Target, a bacterial ACT domain-containing protein: MSTKARRIQTLDITLPAEMGALARIYSGFHEAGVNVTASWGYEMSPSQAQAHFYVQDVEKARKTLTTMGMKPKLNDAVWFEGDNKSGAYAEMLNKVAKAGVNISATDAFAIGDRFASVLFVAEAKDFAPLCKALNI

Starting design, a 76-residue minibinder: MIRLFSFFYSEERFEELRDEIIEEAEEIAEILSEDYPDFDYVKVIEPSDEDVDFISFGFFGAEGYVKVAIIFFEKS

Predicted complex (target, then binder):
């Protein structure tokens, strides 16, 4: 139970690149009872940012974002979490590399022995090969 | 269990808006803390934090970008 890769969905939105825009989204999720497991936000330009949300209840989160005026899109990704003492992250990345799967982005975080990461594919067609490479 | 909230900025923008960026991250962390009473919170993590390893590429970790993160994890 210490380390496991699994298939997840994210809700992806575009939003203004301005201070406070993200906080308003998290406030909306909180008010609606949407539990967010992870998220990734970045500025695409001086005026526009993008965010990806890994949530527990996808349909509730989708409704919340839509009510706030956003246009959420579903995307597929892999979530990997656990204990990195065994080099499990490096082993996972090696499996992906050997399979030749196109990964468009990854983010990983480690503090002490605790570890979490996400893998996004370059195109939708790459997701099934990614899952096969990771035996999930 | 970990909850991870990552925010990526160019180095130039982070230098320009550091205080505002950190203040918003702390506001978000406070909002999220109300949803995670069983977690030890919480650290708003800046690029200079020595106890943290980041591994990012593609959109999230391109050269010239820095990461600010909010981390929740269960009590060890």
């Amino acid at each position: 139970m210490s380390t496991k890769a699994r298939r997840i969905q994210t809700l992806d939105i575009t939003l203004p690149a301005e201070m406070g825009a993200l906080a308003r989204i998290y406030s909306g999720f909180h008010e609606a009872g949407v539990n967010v497991t992870a998220s990734w936000g970045y500025e695409m330009s001086p005026s526009q940012a993008q965010a990806h949300f890994y949530v527990q209840d996808v349909e509730k989160a989708r409704k919340t974002l839509t009510t706030m005026g956003m246009k959420p899109k579903l995307n597929d990704a892999v979530w990997f979490e656990g204990d990195n003492k065994s080099g499990a992250y490096a082993e996972m990345l090696n499996k992906v590399a050997k399979a030749g799967v196109n990964i468009s982005a990854t983010d990983a975080f480690a503090i002490g022995d605790r570890f979490a990461s996400v893998l996004f594919v370059a195109e939708a067609k790459d997701f099934a090969p990614l899952c096969k490479a990771l035996n999930i | 269990m970990i909850r991870l909230f990552s925010f990526f900025y160019s180095e130039e923008r982070f230098e320009e808006l550091r205080d505002e960026i950190i203040e918003e991250a702390e506001e978000i962390a406070e909002i999220l803390s109300e949803d995670y009473p069983d977690f030890d919170y919480v650290k708003v993590i800046e690029p200079s934090d020595e106890d943290v390893d980041f591994i990012s590429f593609g959109f999230f970790g391109a050269e010239g970008y820095v990461k600010v993160a909010i981390i929740f994890f269960e009590k060890s």

The target site comprised two strands, around Thr37–Glu43 and Ser104–Ile111, and a helical face bearing Leu22, Tyr26 and His30. The binder paired a strand with each and laid its helix against that face. All structures and binding outcomes here were predicted, not measured. Each mutant was compared with its parent, the best design up to that point.

## Mutant 1: positions 20 and 57

As a result of p.Glu20Leu + p.Phe57Pro, predicted affinity was neither gained nor lost. The binder's helical Leu20 kept glutamate's packing against target Met19. Proline, which has no amide hydrogen, gave up the binder strand's backbone hydrogen bond to target Thr106, apparently at little net cost. The parent was retained.

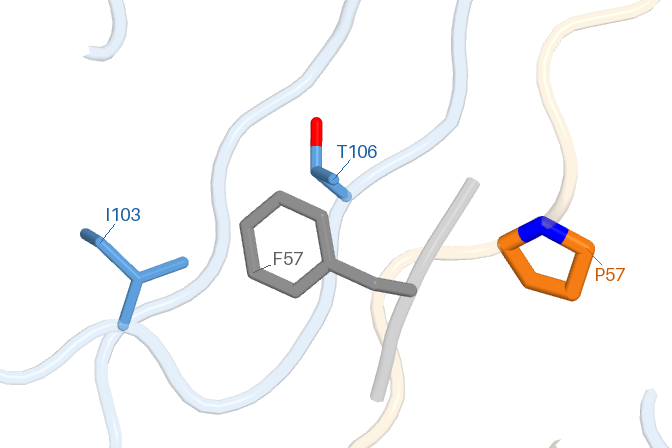
Binder p.Phe57Pro near target Ile103 and Thr106, with the old side chain gray, the new one orange and target residues blue. These views use one predicted model apiece and draw its polar contacts as dashes; the text counts only contacts that most of the models share.

## Mutant 2: positions 32 and 73

Calculations indicated that p.Leu32Ala + p.Phe73Tyr was neutral toward complex formation. Shortening binder Leu32 removed its contact with target Tyr26. Binder Tyr73 still lay against target Ile111 and Arg114 and added a hydrogen bond to the Ile111 backbone. Loss and gain may have cancelled, and neither replacement was kept.

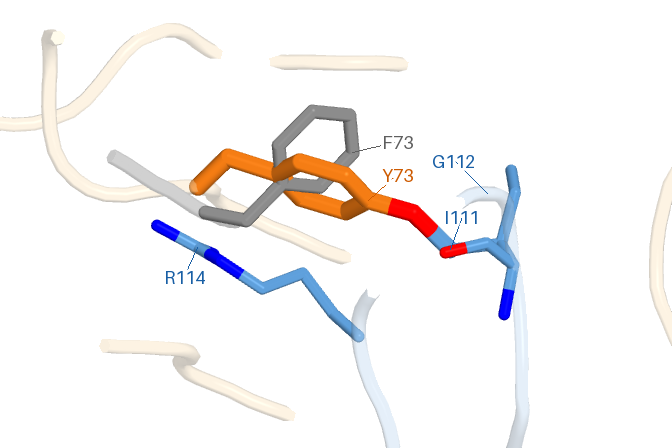
Binder p.Phe73Tyr beside target Ile111, Gly112 and Arg114.

## Mutant 3: positions 57 and 71

The pair p.Phe57Ser + p.Ile71Val likely made the binder tighter than its parent. Binder Ser57 shed the ring's packing on target Thr106 but preserved the backbone hydrogen bond, while Val71 still reached target Phe109. Elsewhere, binder Phe8 gained a backbone bond to target Glu43, and binder Tyr65 met target Tyr42. Smaller side chains may have let the strands settle, though neither replacement could be credited alone. This became the parent.

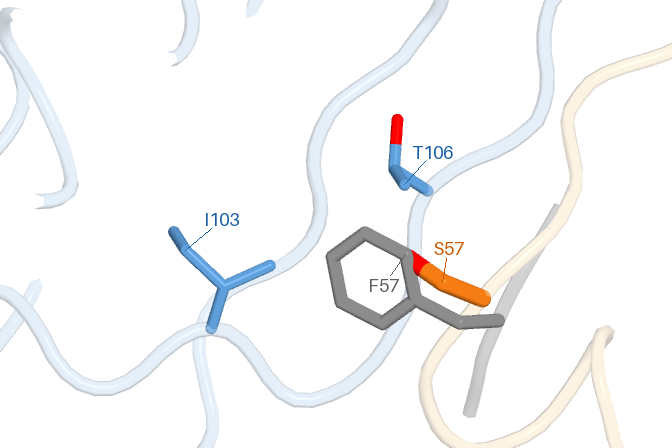
Binder p.Phe57Ser near target Ile103 and Thr106.

## Mutant 4: positions 13 and 31

In the model, p.Arg13Tyr + p.Ile31Ala left the binder much weaker. Binder Arg13 had formed a salt bridge with target Glu43 and a hydrogen bond to the Ala17 backbone; uncharged tyrosine rested on target Met19 instead. Binder Ala31 lost isoleucine's packing across target Tyr26, Ser27 and His30. Binder Phe8 and Tyr9 also lost their hold on target Glu43. Either helix replacement could have been responsible, and both were discarded.

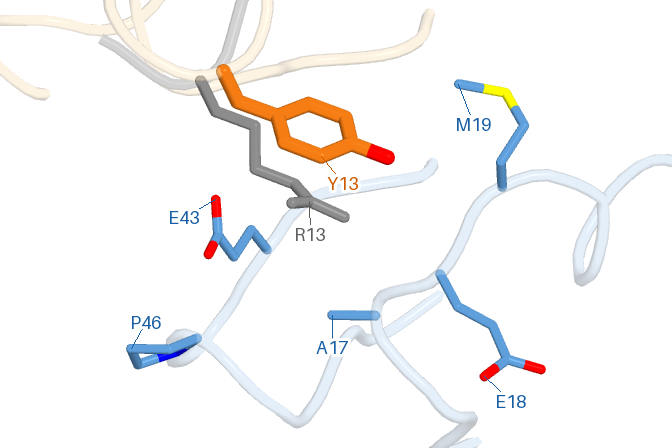
Binder p.Arg13Tyr with target Ala17, Met19 and Glu43.

## Mutant 5: positions 7 and 58

With p.Phe7Gly + p.Gly58Arg, affinity was expected to fall. Binder Phe7 had reached from the first strand to target Leu22 and Tyr26. Glycine removed that packing and may also have loosened the strand. Binder Arg58, in a loop that had only grazed the target, gained a backbone bond to target Thr106, but the parent stood.

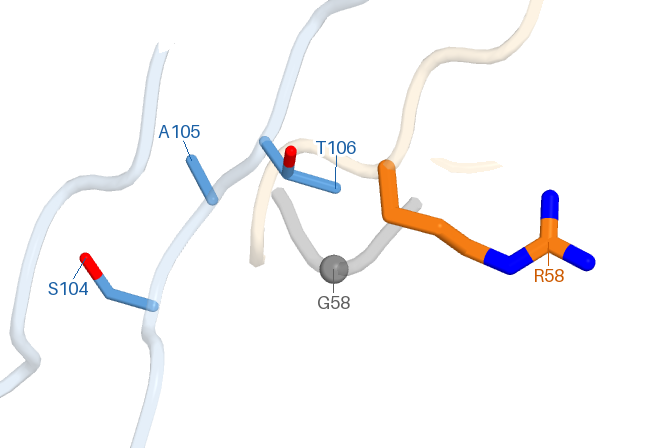
Binder p.Gly58Arg beside target Ser104, Ala105 and Thr106.

## Mutant 6: positions 5 and 9

Following p.Phe5Tyr + p.Tyr9Ala, predicted affinity dropped. Binder Tyr5 kept phenylalanine's contacts with target Tyr26 and Val36–Ala38 and added a hydrogen bond to the Val36 backbone. Binder Ala9 scarcely reached target Glu43, where tyrosine had packed. That loss was a plausible cause, although a poorly accommodated hydroxyl at position 5 remained possible. Both were dropped.

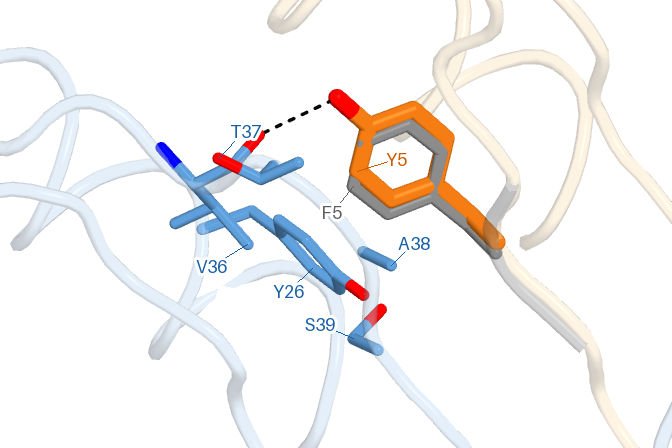
Binder p.Phe5Tyr against target Tyr26 and Val36–Ser39.

## Mutant 7: positions 5 and 62

Calculations indicated that p.Phe5His + p.Ala62Arg favored complex formation. Binder His5 left target Tyr26 and Thr37, stayed against Val36 and Ala38, and hydrogen-bonded to Ser39. A compact polar ring seemed to suit this spot beside a target hydroxyl. The binder's loop residue Arg62 only brushed target Tyr42 and Met44, so histidine was the likelier contributor. Both passed into the new parent.

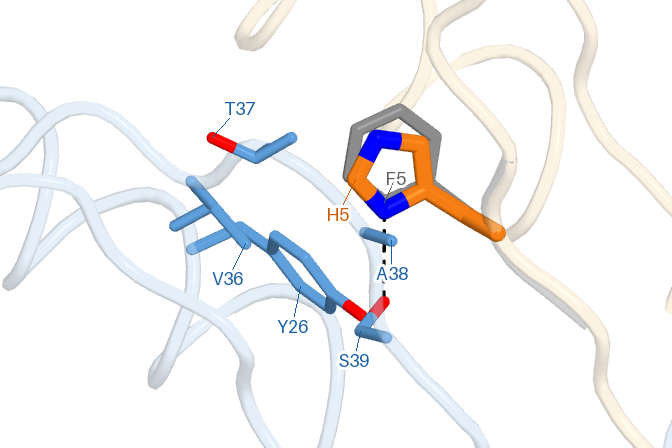
Binder p.Phe5His against target Tyr26 and Val36–Ser39.

## Mutant 8: positions 8 and 58

The pair p.Phe8Thr + p.Gly58Arg likely made the binder neither tighter nor looser. Binder Thr8 lost the ring's contact with target Asp107 but kept Tyr42 packing and backbone bonds to Gly41 and Glu43, suggesting that strand pairing mattered more here than bulk. Binder Arg58 made little contact, and its tolerance pointed toward Gly7 as the problem in mutant 5. Neither replacement was adopted.

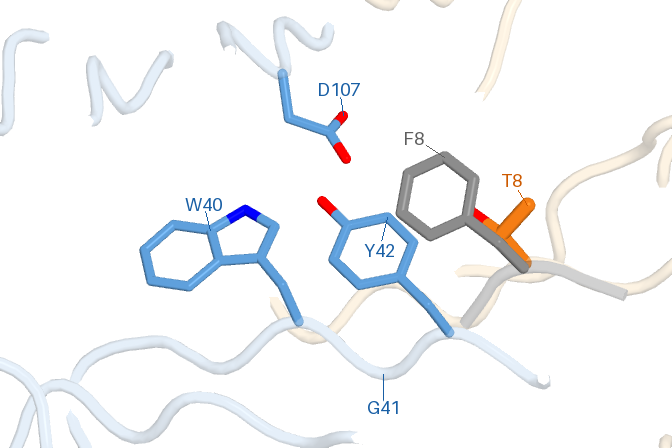
Binder p.Phe8Thr near target Trp40, Gly41, Tyr42 and Asp107.

## Mutant 9: positions 9 and 36

In the prediction, p.Tyr9Trp + p.Tyr36His left a far weaker binder. Binder His36 preserved the loop's hydrogen bond to the target Val36 backbone, whereas the bulkier Trp9 exchanged target Glu43 for Met19. As in mutant 6, a setback accompanied the loss of binder Tyr9, suggesting that its fit mattered. The parent was kept.

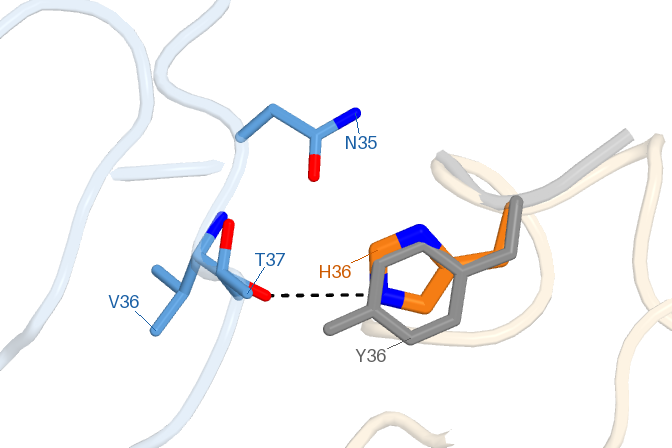
Binder p.Tyr36His beside target Asn35, Val36 and Thr37.

## Mutant 10: positions 73 and 74

With p.Phe73Leu + p.Glu74Asp, affinity was expected to hold steady. On the binder's last strand, Leu73 covered target Ile111 and Arg114 as the ring had. Binder Asp74 turned a marginal contact with target Arg114 into a salt bridge, perhaps too exposed to solvent to help. Neither was carried forward.

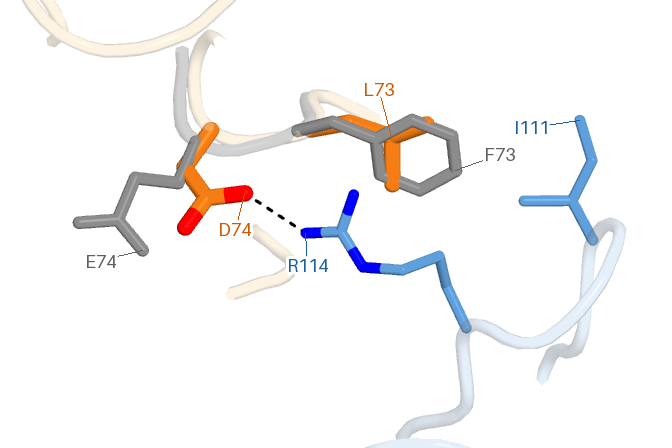
Binder p.Phe73Leu + p.Glu74Asp beside target Ile111 and Arg114.

## Mutant 11: positions 5 and 45

As a result of p.His5Phe + p.Ile45Leu, predicted affinity declined. Binder Phe5 regained target Tyr26 and Thr37 but could not hydrogen-bond to Ser39. Binder Leu45 packed on target Phe109 as isoleucine had. This supported histidine at position 5 without isolating its effect, and the parent remained.

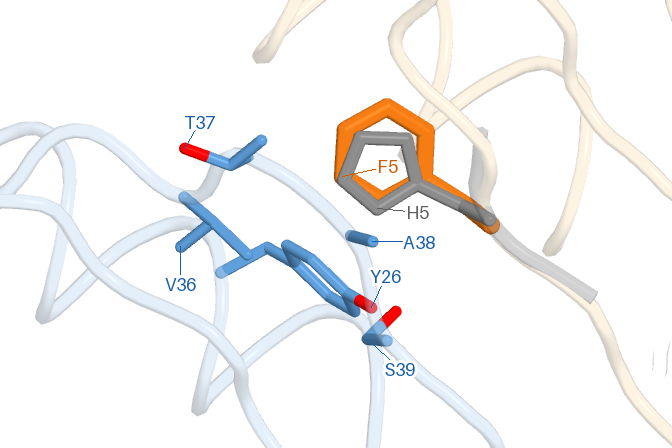
Binder p.His5Phe against target Tyr26 and Val36–Ser39.

## Mutant 12: positions 7 and 34

Calculations showed p.Phe7Ala + p.Glu34Asp to be neutral toward complex formation. Binder Ala7 lost target Leu22 and Tyr26, and the shortened Asp34 lost its hydrogen bond to target His30. New hydrogen bonds, including one from binder His5 to target Tyr26, may have compensated. Mutant 5 may therefore have suffered more from glycine's flexibility than from the missing ring. The parent was unchanged.

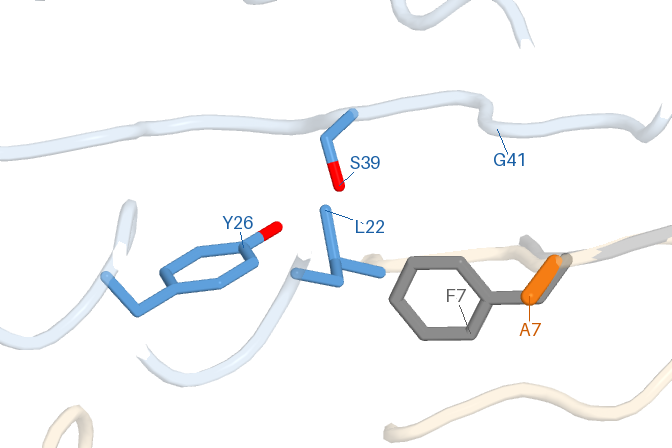
Binder p.Phe7Ala near target Leu22, Tyr26, Ser39 and Gly41.

## Mutant 13: positions 4 and 60

The pair p.Leu4Phe + p.Phe60Leu likely made the binder looser. Binder Phe4 extended beyond target Phe109 to neighbors including Trp40 and Trp79, while binder Ile2 lost its backbone bond to target Glu81. In the binder's loop, Leu60 no longer filled the aromatic pocket of target Trp40, His52 and Phe120. An underfilled pocket or crowding at position 4 could explain the result. Both were rejected.

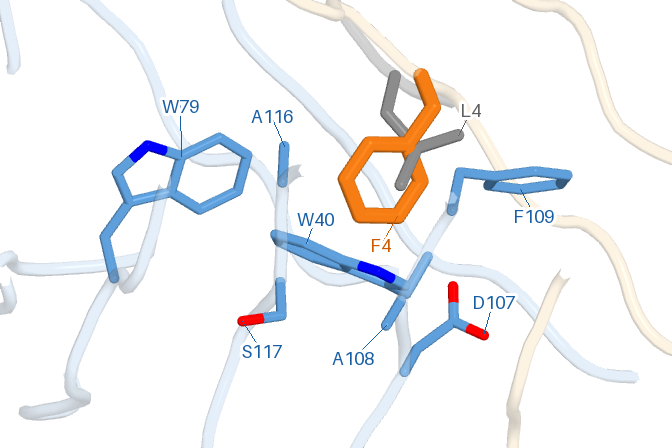
Binder p.Leu4Phe among target Trp40, Trp79, Asp107, Phe109 and Ala116.

## Mutant 14: positions 2 and 34

As modelled, p.Ile2Phe + p.Glu34Leu left an equally good binder. Binder Phe2 spread beyond target Ala116 onto Phe109, Ile111, Arg114 and Phe115. Binder Leu34 still touched target His30 but could not hydrogen-bond to it. The broader packing brought no net benefit, and the parent stayed.

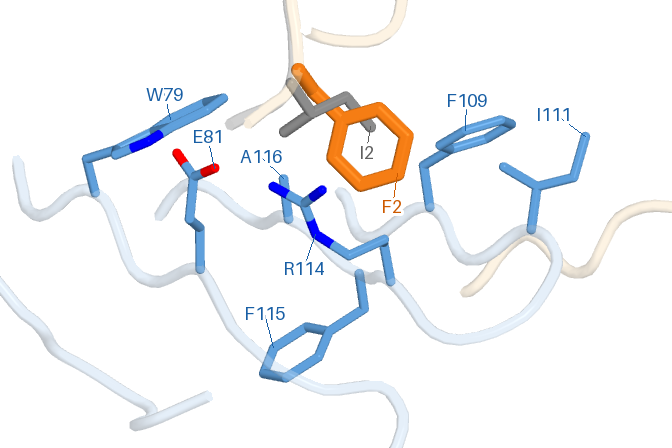
Binder p.Ile2Phe near target Glu81, Phe109, Ile111 and Arg114–Ala116.

## Mutant 15: positions 59 and 73

With p.Phe59Leu + p.Phe73Met, expected affinity stayed level. Binder Leu59 lost target Met44 but retained Tyr42 packing and the backbone bond to Ser104. Binder Met73 still covered target Ile111 and Arg114. Neither position appeared to need a ring, and neither replacement was kept.

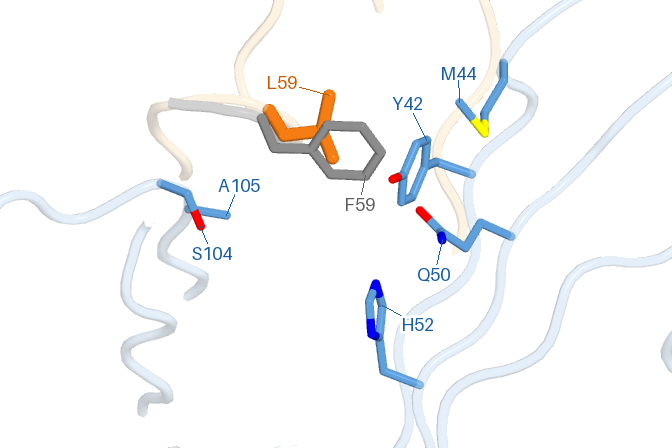
Binder p.Phe59Leu near target Tyr42, Met44 and Ser104.

## Mutant 16: positions 24 and 55

After p.Glu24Phe + p.Ile55Val, predicted affinity was about the same. Binder Glu24 had capped the start of the target helix, bonding to the backbone of Gly20, Leu22 and Ala23. Phenylalanine substituted packing on target Met19, Leu22 and Ala23, apparently an even trade. Binder Val55 kept its contacts with target Tyr89 and Ala108. The parent was retained.

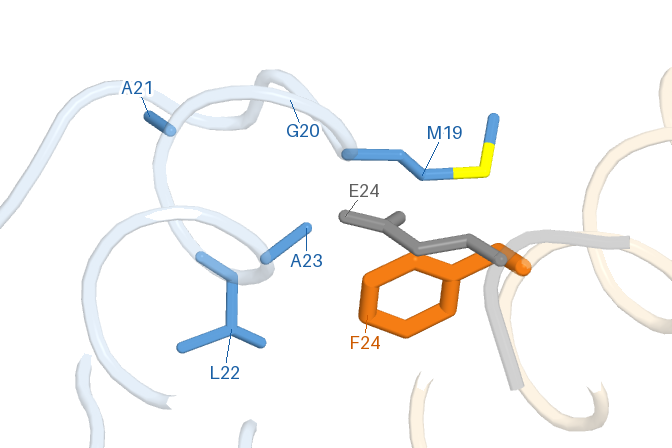
Binder p.Glu24Phe against target Met19–Ala23.

## Overall design

The best design was mutant 7, carrying p.Phe5His + p.Phe57Ser + p.Ala62Arg + p.Ile71Val. It was predicted to bind far better than the starting design, with a confidently modelled interface.

Its sequence: MIRLHSFFYSEERFEELRDEIIEEAEEIAEILSEDYPDFDYVKVIEPSDEDVDFISSGFFGREGYVKVAIVFFEKS

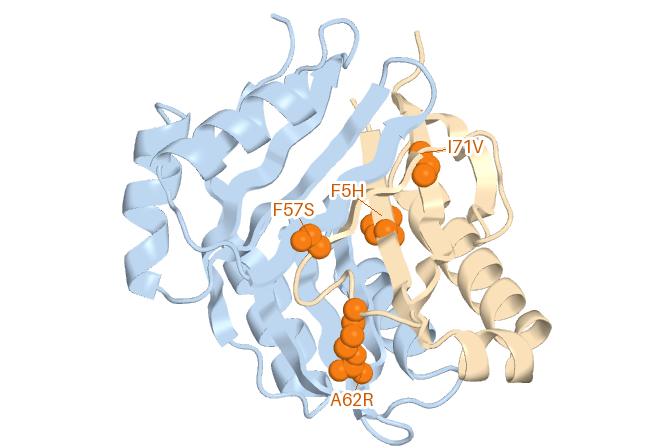
The final complex, with the target pale blue, the binder pale orange and side chains differing from the start as orange spheres.

The predictions favored a binder that paired with both target strands, through positions 4, 6 and 8 on one side and 53, 55, 57 and 59 on the other. They favored histidine at binder position 5, beside target Ser39, and small Ser57 together with Val71. Binder Tyr9 and Arg13 at target Glu43, Ile31 on the target helix, and Phe60 in the aromatic pocket seemed worth preserving, although each was only replaced alongside another residue. Binder Ser6 and Lys67 supplied polar partners for target Asp107 but were never varied.

Binder positions 8, 24, 34, 59 and 73 tolerated other side chains, and extra packing or a peripheral salt bridge did not reliably help. The predictions argued against glycine at position 7, against combining a larger residue 4 with a smaller residue 60, and most consistently against disturbing Tyr9's contact with target Glu43.